Minibinder mutations and their predicted effects on binding to a DUF86 domain-containing protein

The target is a DUF86 domain-containing protein from Aurantimicrobium.

Target sequence: MSRTDEELVRDALNHLEMLKYHLTKGPFEDPTVSDAVNMRLAAALETISQTSTVLRDTYFSDDWRHMKSMRNRISHGYSLLDLELVQGTIAEDVPHFELQLRKALRELST

Starting binder sequence: MSASELAIIVLQAITLLLEDIGADPDEVAKLIRDVRRGVRKEGLSREEAIERVAKFAENEDGGSLEEQKERLERYINR

Structure prediction before any mutation:
């Protein structure tokens, strides 16, 4: 059975909650912190990629190409770690993703 | 202020404003854009960014500005 859009949105939000948790644990330049943050960000983006086309068109349509590009950049730079790229993504893009995911969850669960 | 400091403030503001206070997501999005613009364009400090969020929270929920600053700080330092 494939997961529902609601289950996937909940999973993505859980990854973002863990991302926030890891950010409180030490400086981002600490590889333990940055590896955990990068893993959770990539997992959240992958989870969003599994949602229906309808969900992505409704909540992420203007953003989806950017989100795919971001996932690719994180994957390609992960072991060489471009800390500025990841920090910029977290500061500039992740808040918007969380707002859209919370909006989607509210509508799906109501 | 570093990008990771800004990210923590903004992400925890979203949690506080949506889960605890129940603010309108569209208004929260406007606040977040304003805070990020202020940091990038005006050089807002950490304390100034927190104050903008706390003023929004005070307007939505009441209490005092200082109470809302302390509330946000607890989220940030969690």
């Amino acid at each position: 059975m494939s997961r529902t859009d609601e289950e996937l949105v909940r999973d993505a939000l859980n990854h973002l909650e863990m991302l926030k948790y890891h950010l409180t644990k030490g400086p981002f330049e600490d590889p333990t912190v940055s590896d955990a943050v990068n893993m959770r960000l990539a997992a959240a983006l992958e989870t969003i990629s599994q949602t229906s086309t309808v969900l992505r068109d409704t909540y992420f349509s203007d953003d989806w190409r950017h989100m795919k590009s971001m996932r690719n950049r994180i994957s390609h730079g992960y072991s060489l770690l471009d800390l500025e790229l990841v920090q910029g993504t977290i500061a500039e893009d992740v808040p918007h993703f969380e707002l859209q995911l919370r909006k989607a969850l509210r509508e799906l669960s109501t | 202020m570093s990008a990771s400091e800004l990210a923590i403030i903004v992400l925890q503001a979203i949690t506080l404003l949506l889960e605890d206070i129940g603010a309108d997501p569209d208004e929260v999005a406007k606040l977040i854009r304003d805070v990020r613009r202020g940091v990038r364009k005006e050089g807002l400090s950490r304390e100034e960014a927190i104050e903008r969020v706390a003023k929004f929270a005070e307007n939505e929920d009441g209490g005092s500005l200082e109470e809302q600053k302390e509330r946000l700080e607890r989220y940030i330092n969690r």

Every structure and outcome described here is a computed prediction, and none rests on a measurement.

The first mutant, Ile32Leu in helix 2 of the binder, is predicted to improve binding. Ile32 only grazes target Pro95, and leucine makes no lasting target contact. Elsewhere, binder Ile14 gains packing against target Arg102 and binder Leu18 against target Leu99, while binder Arg36 loses its hydrogen bond to the backbone of target Ala91. The benefit may therefore be indirect, with the new shape adjusting how helix 1 sits. This mutant becomes the current lead, on which further mutations are made.

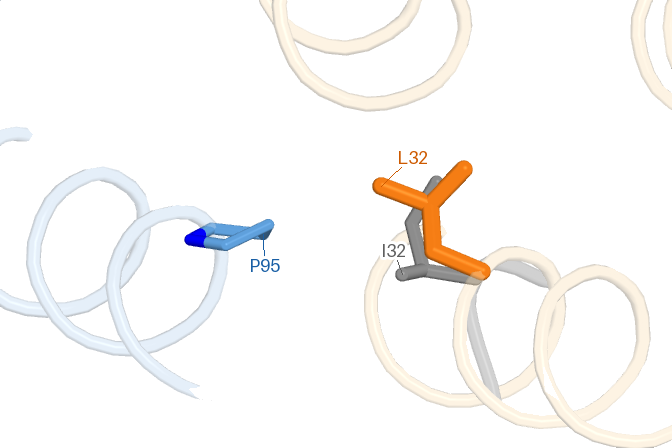
Ile32Leu near target Pro95, with the old side chain in gray, the new one in orange and the target residue in blue. Throughout, dashed lines are the polar contacts of just the one model drawn; the text follows the consensus of the predictions, so the two can differ.

Pro25Glu, in helix 2, is predicted to be tolerated, without a gain. Proline brushes target Leu99 and Arg106, whereas glutamate lies against target Lys103 and forms a salt bridge with Arg106. However, binder Asp26 loses its own bridge to Lys103, so one charge pair probably just replaces another. The mutation is not kept.

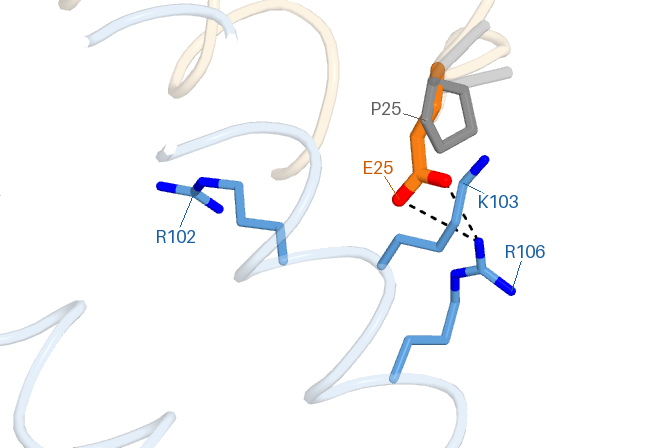
Pro25Glu with target Arg102, Lys103 and Arg106.

With Ala29Leu, a turn further along helix 2, the modelled interface deteriorates sharply. Alanine makes only light contact with target Leu99. The leucine mutant cannot be placed reliably on the target, so its contacts offer no explanation, though a lack of room for the larger side chain is plausible. Ala29 stays.

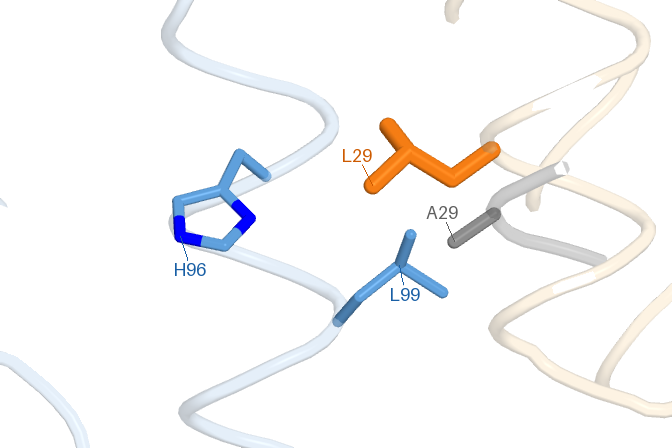
Ala29Leu with target His96 and Leu99.

Arg36Ser, also in helix 2, is predicted to weaken binding. The long, positive arginine rests against target Glu92 and forms a salt bridge with it, while serine merely skims target Ala91. Losing that charge pair is the likely cause, although a distant bridge between binder Arg78 and target Glu17 also disappears. The current lead is unchanged.

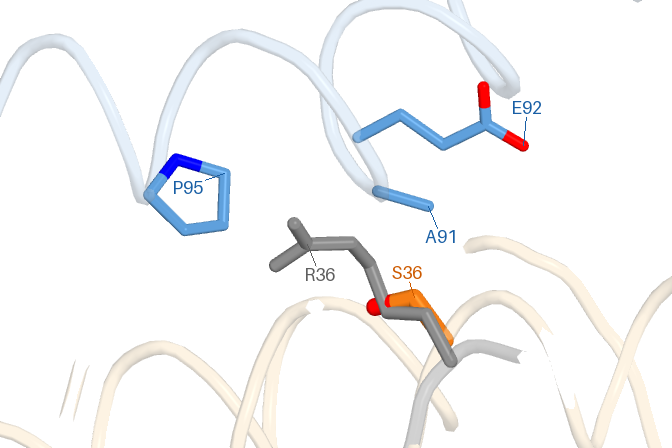
Arg36Ser with target Ala91, Glu92 and Pro95.

Ala3Tyr, at the start of helix 1, leaves predicted binding about the same. Alanine contacts target Gln87, and the tyrosine ring extends that contact to target Gly88 and Ala91. Covering more surface at this end of the helix apparently adds little, and alanine is retained.

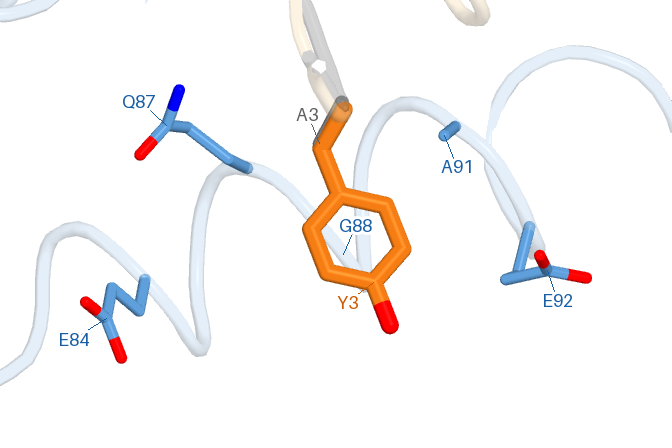
Ala3Tyr with target Glu84, Gln87, Gly88, Ala91 and Glu92.

The charge reversal Arg40Glu, in helix 2, is predicted to impair binding. Arg40 forms a salt bridge with target Glu92, whereas glutamate finds no stable partner on the target. Together with the result at binder position 36, this suggests that Glu92 is best met by positive side chains. Arg40 is kept.

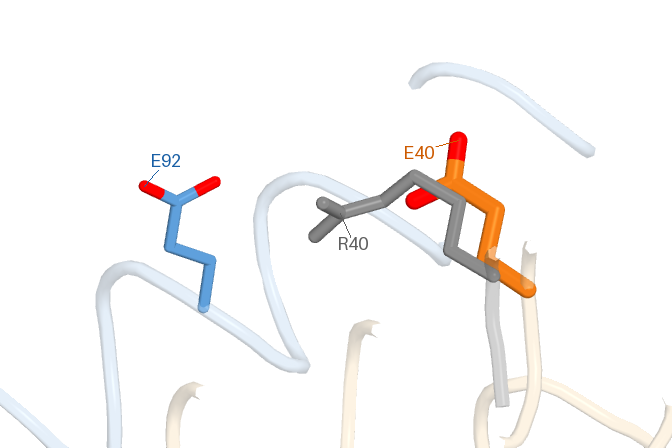
Arg40Glu with target Glu92.

Leu11Phe, in the middle of helix 1, is predicted to be severely damaging. Leucine nestles among target Lys20, Val94 and Pro95, and its backbone accepts a hydrogen bond from Lys20. With phenylalanine, no dependable binding arrangement emerges. Both residues are hydrophobic, so the trouble probably lies in the size and flat shape of the ring. The mutant is set aside.

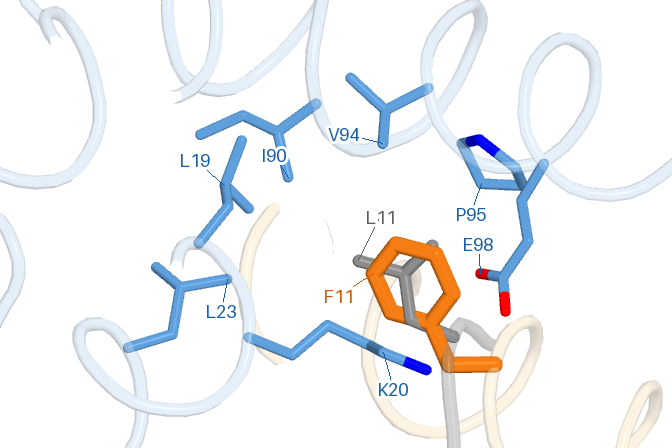
Leu11Phe among target residues including Lys20, Val94 and Pro95.

Glu19Trp, near the end of helix 1, is predicted to weaken binding greatly. Glutamate lies along target Arg102 and pairs with its positive charge. Where the tryptophan mutant would sit is uncertain. The mutation removes a charge and adds much bulk, and either could be responsible. The current lead keeps Glu19.

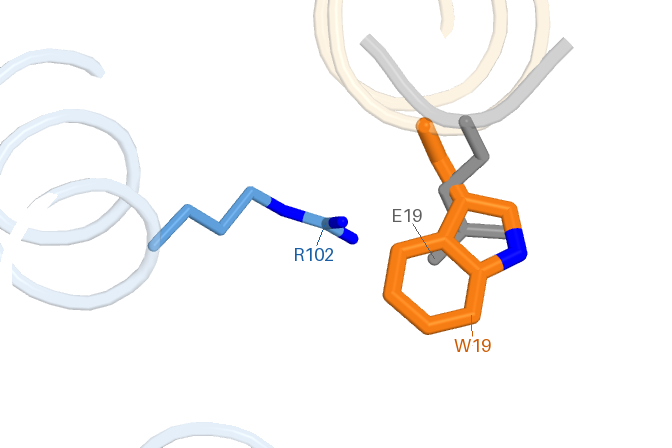
Glu19Trp, overlaid on the pose of the earlier design, with target Arg102.

With Leu18Val, in helix 1, the modelled interface improves greatly. Leucine contacts target Leu99 and Arg102. Valine keeps only the Arg102 packing, but its backbone now hydrogen-bonds to target Arg106, as does the backbone of binder Ala23. Binder Ser4 also gains a hydrogen bond to target Gln87, while some packing is lost elsewhere. The shorter side chain may let the binder settle so that these polar groups meet. Ile32Leu/Leu18Val becomes the current lead.

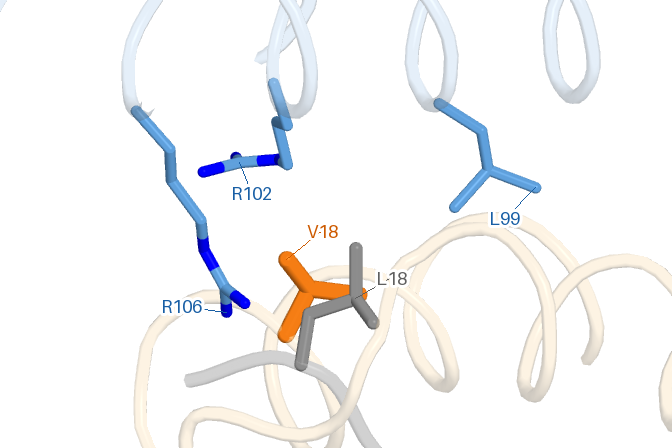
Leu18Val with target Leu99, Arg102 and Arg106.

At the same position, Val18Asp is predicted to impair binding severely. Aspartate still contacts target Arg102 and adds a salt bridge to it. Yet the backbone hydrogen bonds from binder positions 18 and 23 to target Arg106 vanish, along with the bond from binder Ser4 to target Gln87. The new charge pair seems a poor exchange for the seating that a small nonpolar residue allows. Val18 stays.

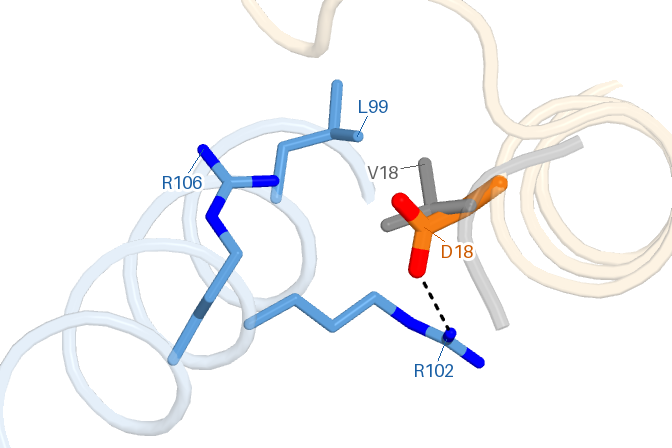
Val18Asp with target Leu99, Arg102 and Arg106.

Thr15Asp, in helix 1, is predicted to be roughly neutral. Threonine hydrogen-bonds to target Glu17 and Lys20. Aspartate forms salt bridges with target Lys20 and Arg102, but also comes close to the target's negative Glu17 and Glu98. Attraction and repulsion probably cancel in this patch of mixed charge, and the mutation is not carried forward.

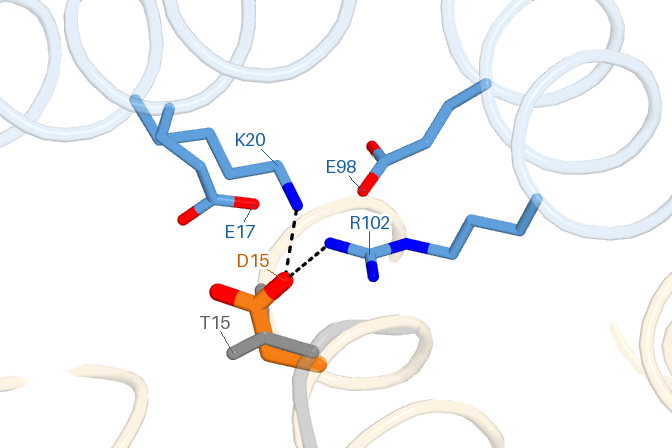
Thr15Asp with target Glu17, Lys20, Glu98 and Arg102.

Thr15Ile is predicted to be highly damaging. Isoleucine is branched like threonine but lacks the hydroxyl group for hydrogen bonding to target Glu17 and Lys20. The mutant has no trustworthy placement on the target, so it can only be inferred that a hydrophobic group is ill suited to these charged neighbours. Threonine remains.

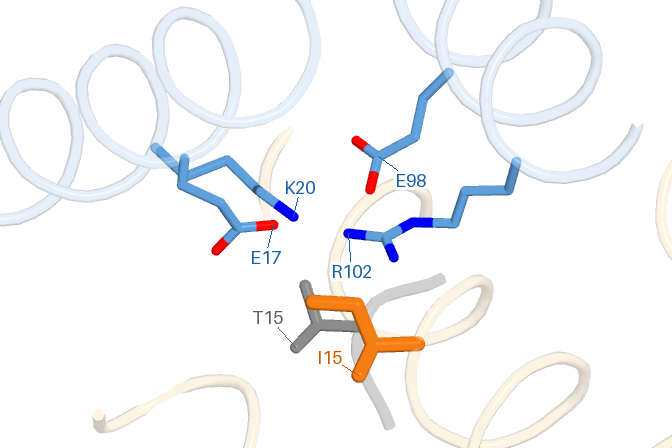
Thr15Ile with target Glu17, Lys20, Glu98 and Arg102.

Leu11Phe, now made in the presence of Val18, is predicted to weaken binding drastically. The ring keeps leucine's packing with target Lys20, Val94 and Pro95 and also reaches target Leu19, Leu23 and Ile90. However, Lys20 loses its hydrogen bonds to binder Thr15 and to the backbone at position 11, as well as its contact with binder Gln12. The ring appears to gain its packing by disturbing its surroundings. Leu11 is retained.

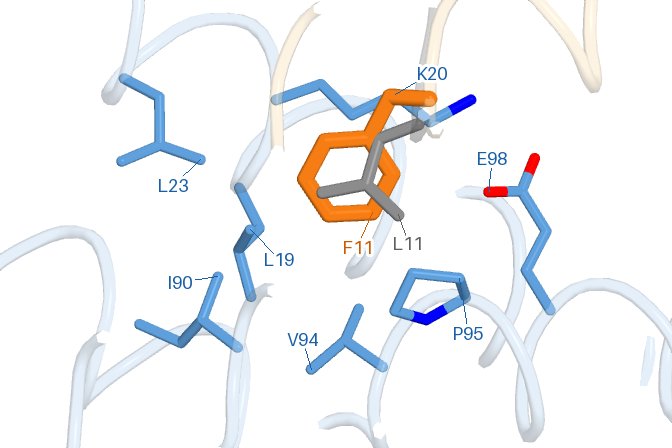
Leu11Phe with target Leu19, Lys20, Leu23, Ile90, Val94, Pro95 and Glu98.

With Val28Leu, in helix 2, the modelled interface deteriorates greatly. Both side chains rest on target Leu99, so the local contact does not explain the result. Further away, the backbones of binder Val18 and Ala23 lose their hydrogen bonds to target Arg106, which suggests that the longer side chain shifts the binder. Val28 stays.

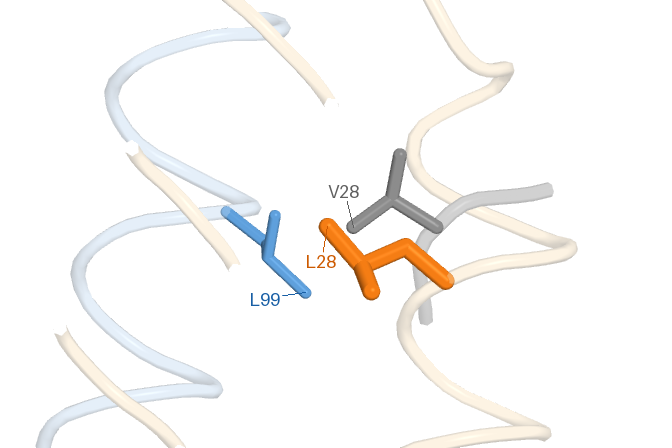
Val28Leu with target Leu99.

Arg36Glu is predicted to impair binding. The salt bridge to target Glu92 gives way to glancing contacts with target Ala91, Glu92 and Pro95, and binder Ser4 loses its hydrogen bond to target Gln87. Since both serine and glutamate fall short at this position, the reach and positive charge of arginine probably matter. The current lead stands.

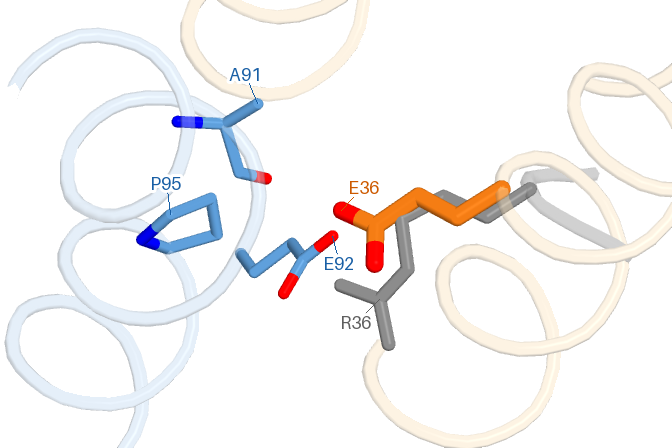
Arg36Glu with target Ala91, Glu92 and Pro95.

Ala29Ile is predicted to be very damaging. Isoleucine turns alanine's faint contact with target Leu99 into firmer packing, and nothing is lost elsewhere, so the contacts do not account for the outcome. Taken with the leucine mutant, it suggests that this position needs a small side chain. Alanine is kept.

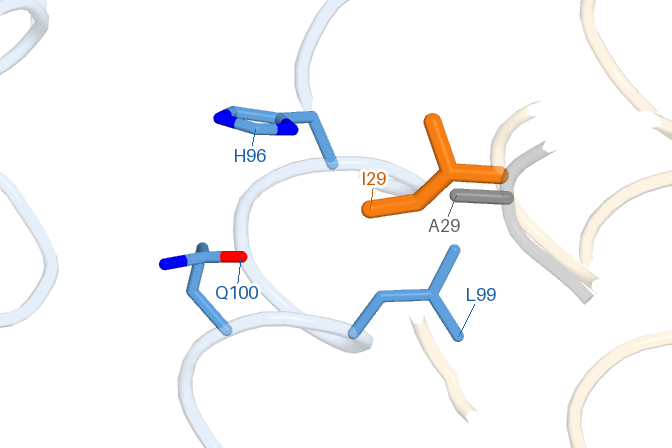
Ala29Ile with target His96, Leu99 and Gln100.

Asp26Trp, early in helix 2, is predicted to weaken binding sharply. Aspartate forms a salt bridge with target Lys103. Tryptophan lies against target Lys103 and Glu107 but offers no charge, and the backbone of binder Val18 loses its bond to target Arg106. Aromatic bulk seems unable to replace polar pairing on this charged surface. The mutation is dropped.

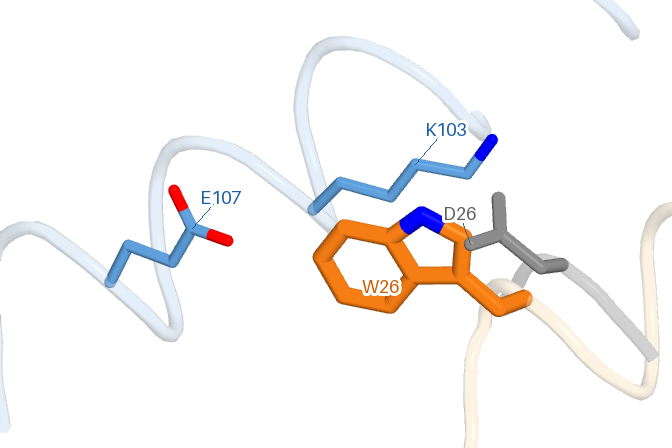
Asp26Trp with target Lys103 and Glu107.

Ile76Leu, in helix 4, is predicted to be advantageous. Either residue only just reaches target Thr24. Binder Ala7 loses contact with target Ile90, and the backbone of binder Arg78 loses a hydrogen bond to Thr24. These changes do not explain the gain, which might come from the binder's own packing or from leucine's greater preference for helices. Ile32Leu/Leu18Val/Ile76Leu becomes the current lead.

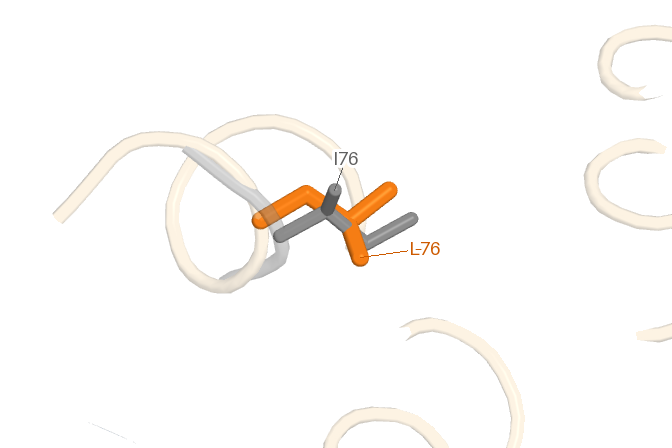
Ile76Leu, with no target residue near enough to be drawn.

Thr15Lys is predicted to impair binding greatly. Lysine contacts target Glu17 and Arg102 and forms a salt bridge with Glu17, but gives up threonine's hydrogen bonding with target Glu17 and Lys20. The backbone of binder Gly22 also loses a bond to target Arg106. A long, positive side chain may fit poorly so near Lys20 and Arg102. Thr15 is retained.

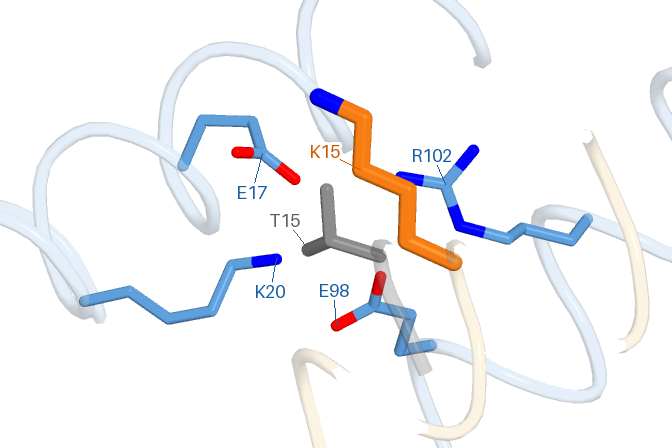
Thr15Lys with target Glu17, Lys20, Glu98 and Arg102.

The best design overall is Ile32Leu/Leu18Val/Ile76Leu. It is predicted to bind far better than the starting design, and its interface is modelled with confidence.

Final binder sequence: MSASELAIIVLQAITLLVEDIGADPDEVAKLLRDVRRGVRKEGLSREEAIERVAKFAENEDGGSLEEQKERLERYLNR

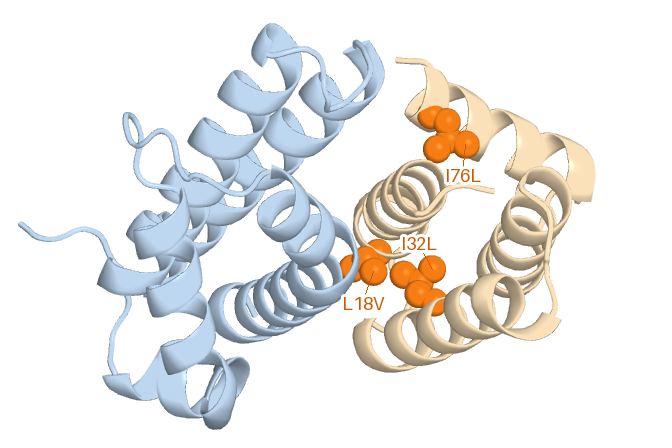
The whole final complex, with the target in pale blue, the binder in pale orange and the side chains that differ from the start as orange spheres.

Against this target, the predictions favor a nonpolar centre built from side chains of modest size. On binder helix 1, Ala7, Ile8, Val10, Leu11 and Ile14 cover a surface that includes target Leu23, Ala91, Val94, Pro95 and Leu99. Binder position 11 does best with leucine, positions 18 and 28 with valine, and position 29 with alanine. Leucine is also favored over isoleucine at binder positions 32 and 76, although these have little direct contact with the target.

Around that centre, the predictions favor matched polar groups. Binder position 15 suits a short polar residue, threonine or aspartate, that can engage target Lys20. The binder's acidic Glu19 and Asp26 pair with target Arg102 and Lys103, and its arginines at positions 36 and 40 are favored near target Glu92. Hydrogen bonds from the binder backbone at positions 18, 22 and 23 to target Arg106 appear worth preserving, since several damaging mutations disturb this group.

The predictions disfavor extra bulk at binder positions 11, 18, 28 and 29, aspartate at 18, a hydrophobic or long positive residue at 15, tryptophan at 19 or 26, and loss of the positive charge at 36 or 40. A mutation is best judged by its effect on the whole modelled interface, because a new contact at one site often comes with losses at others.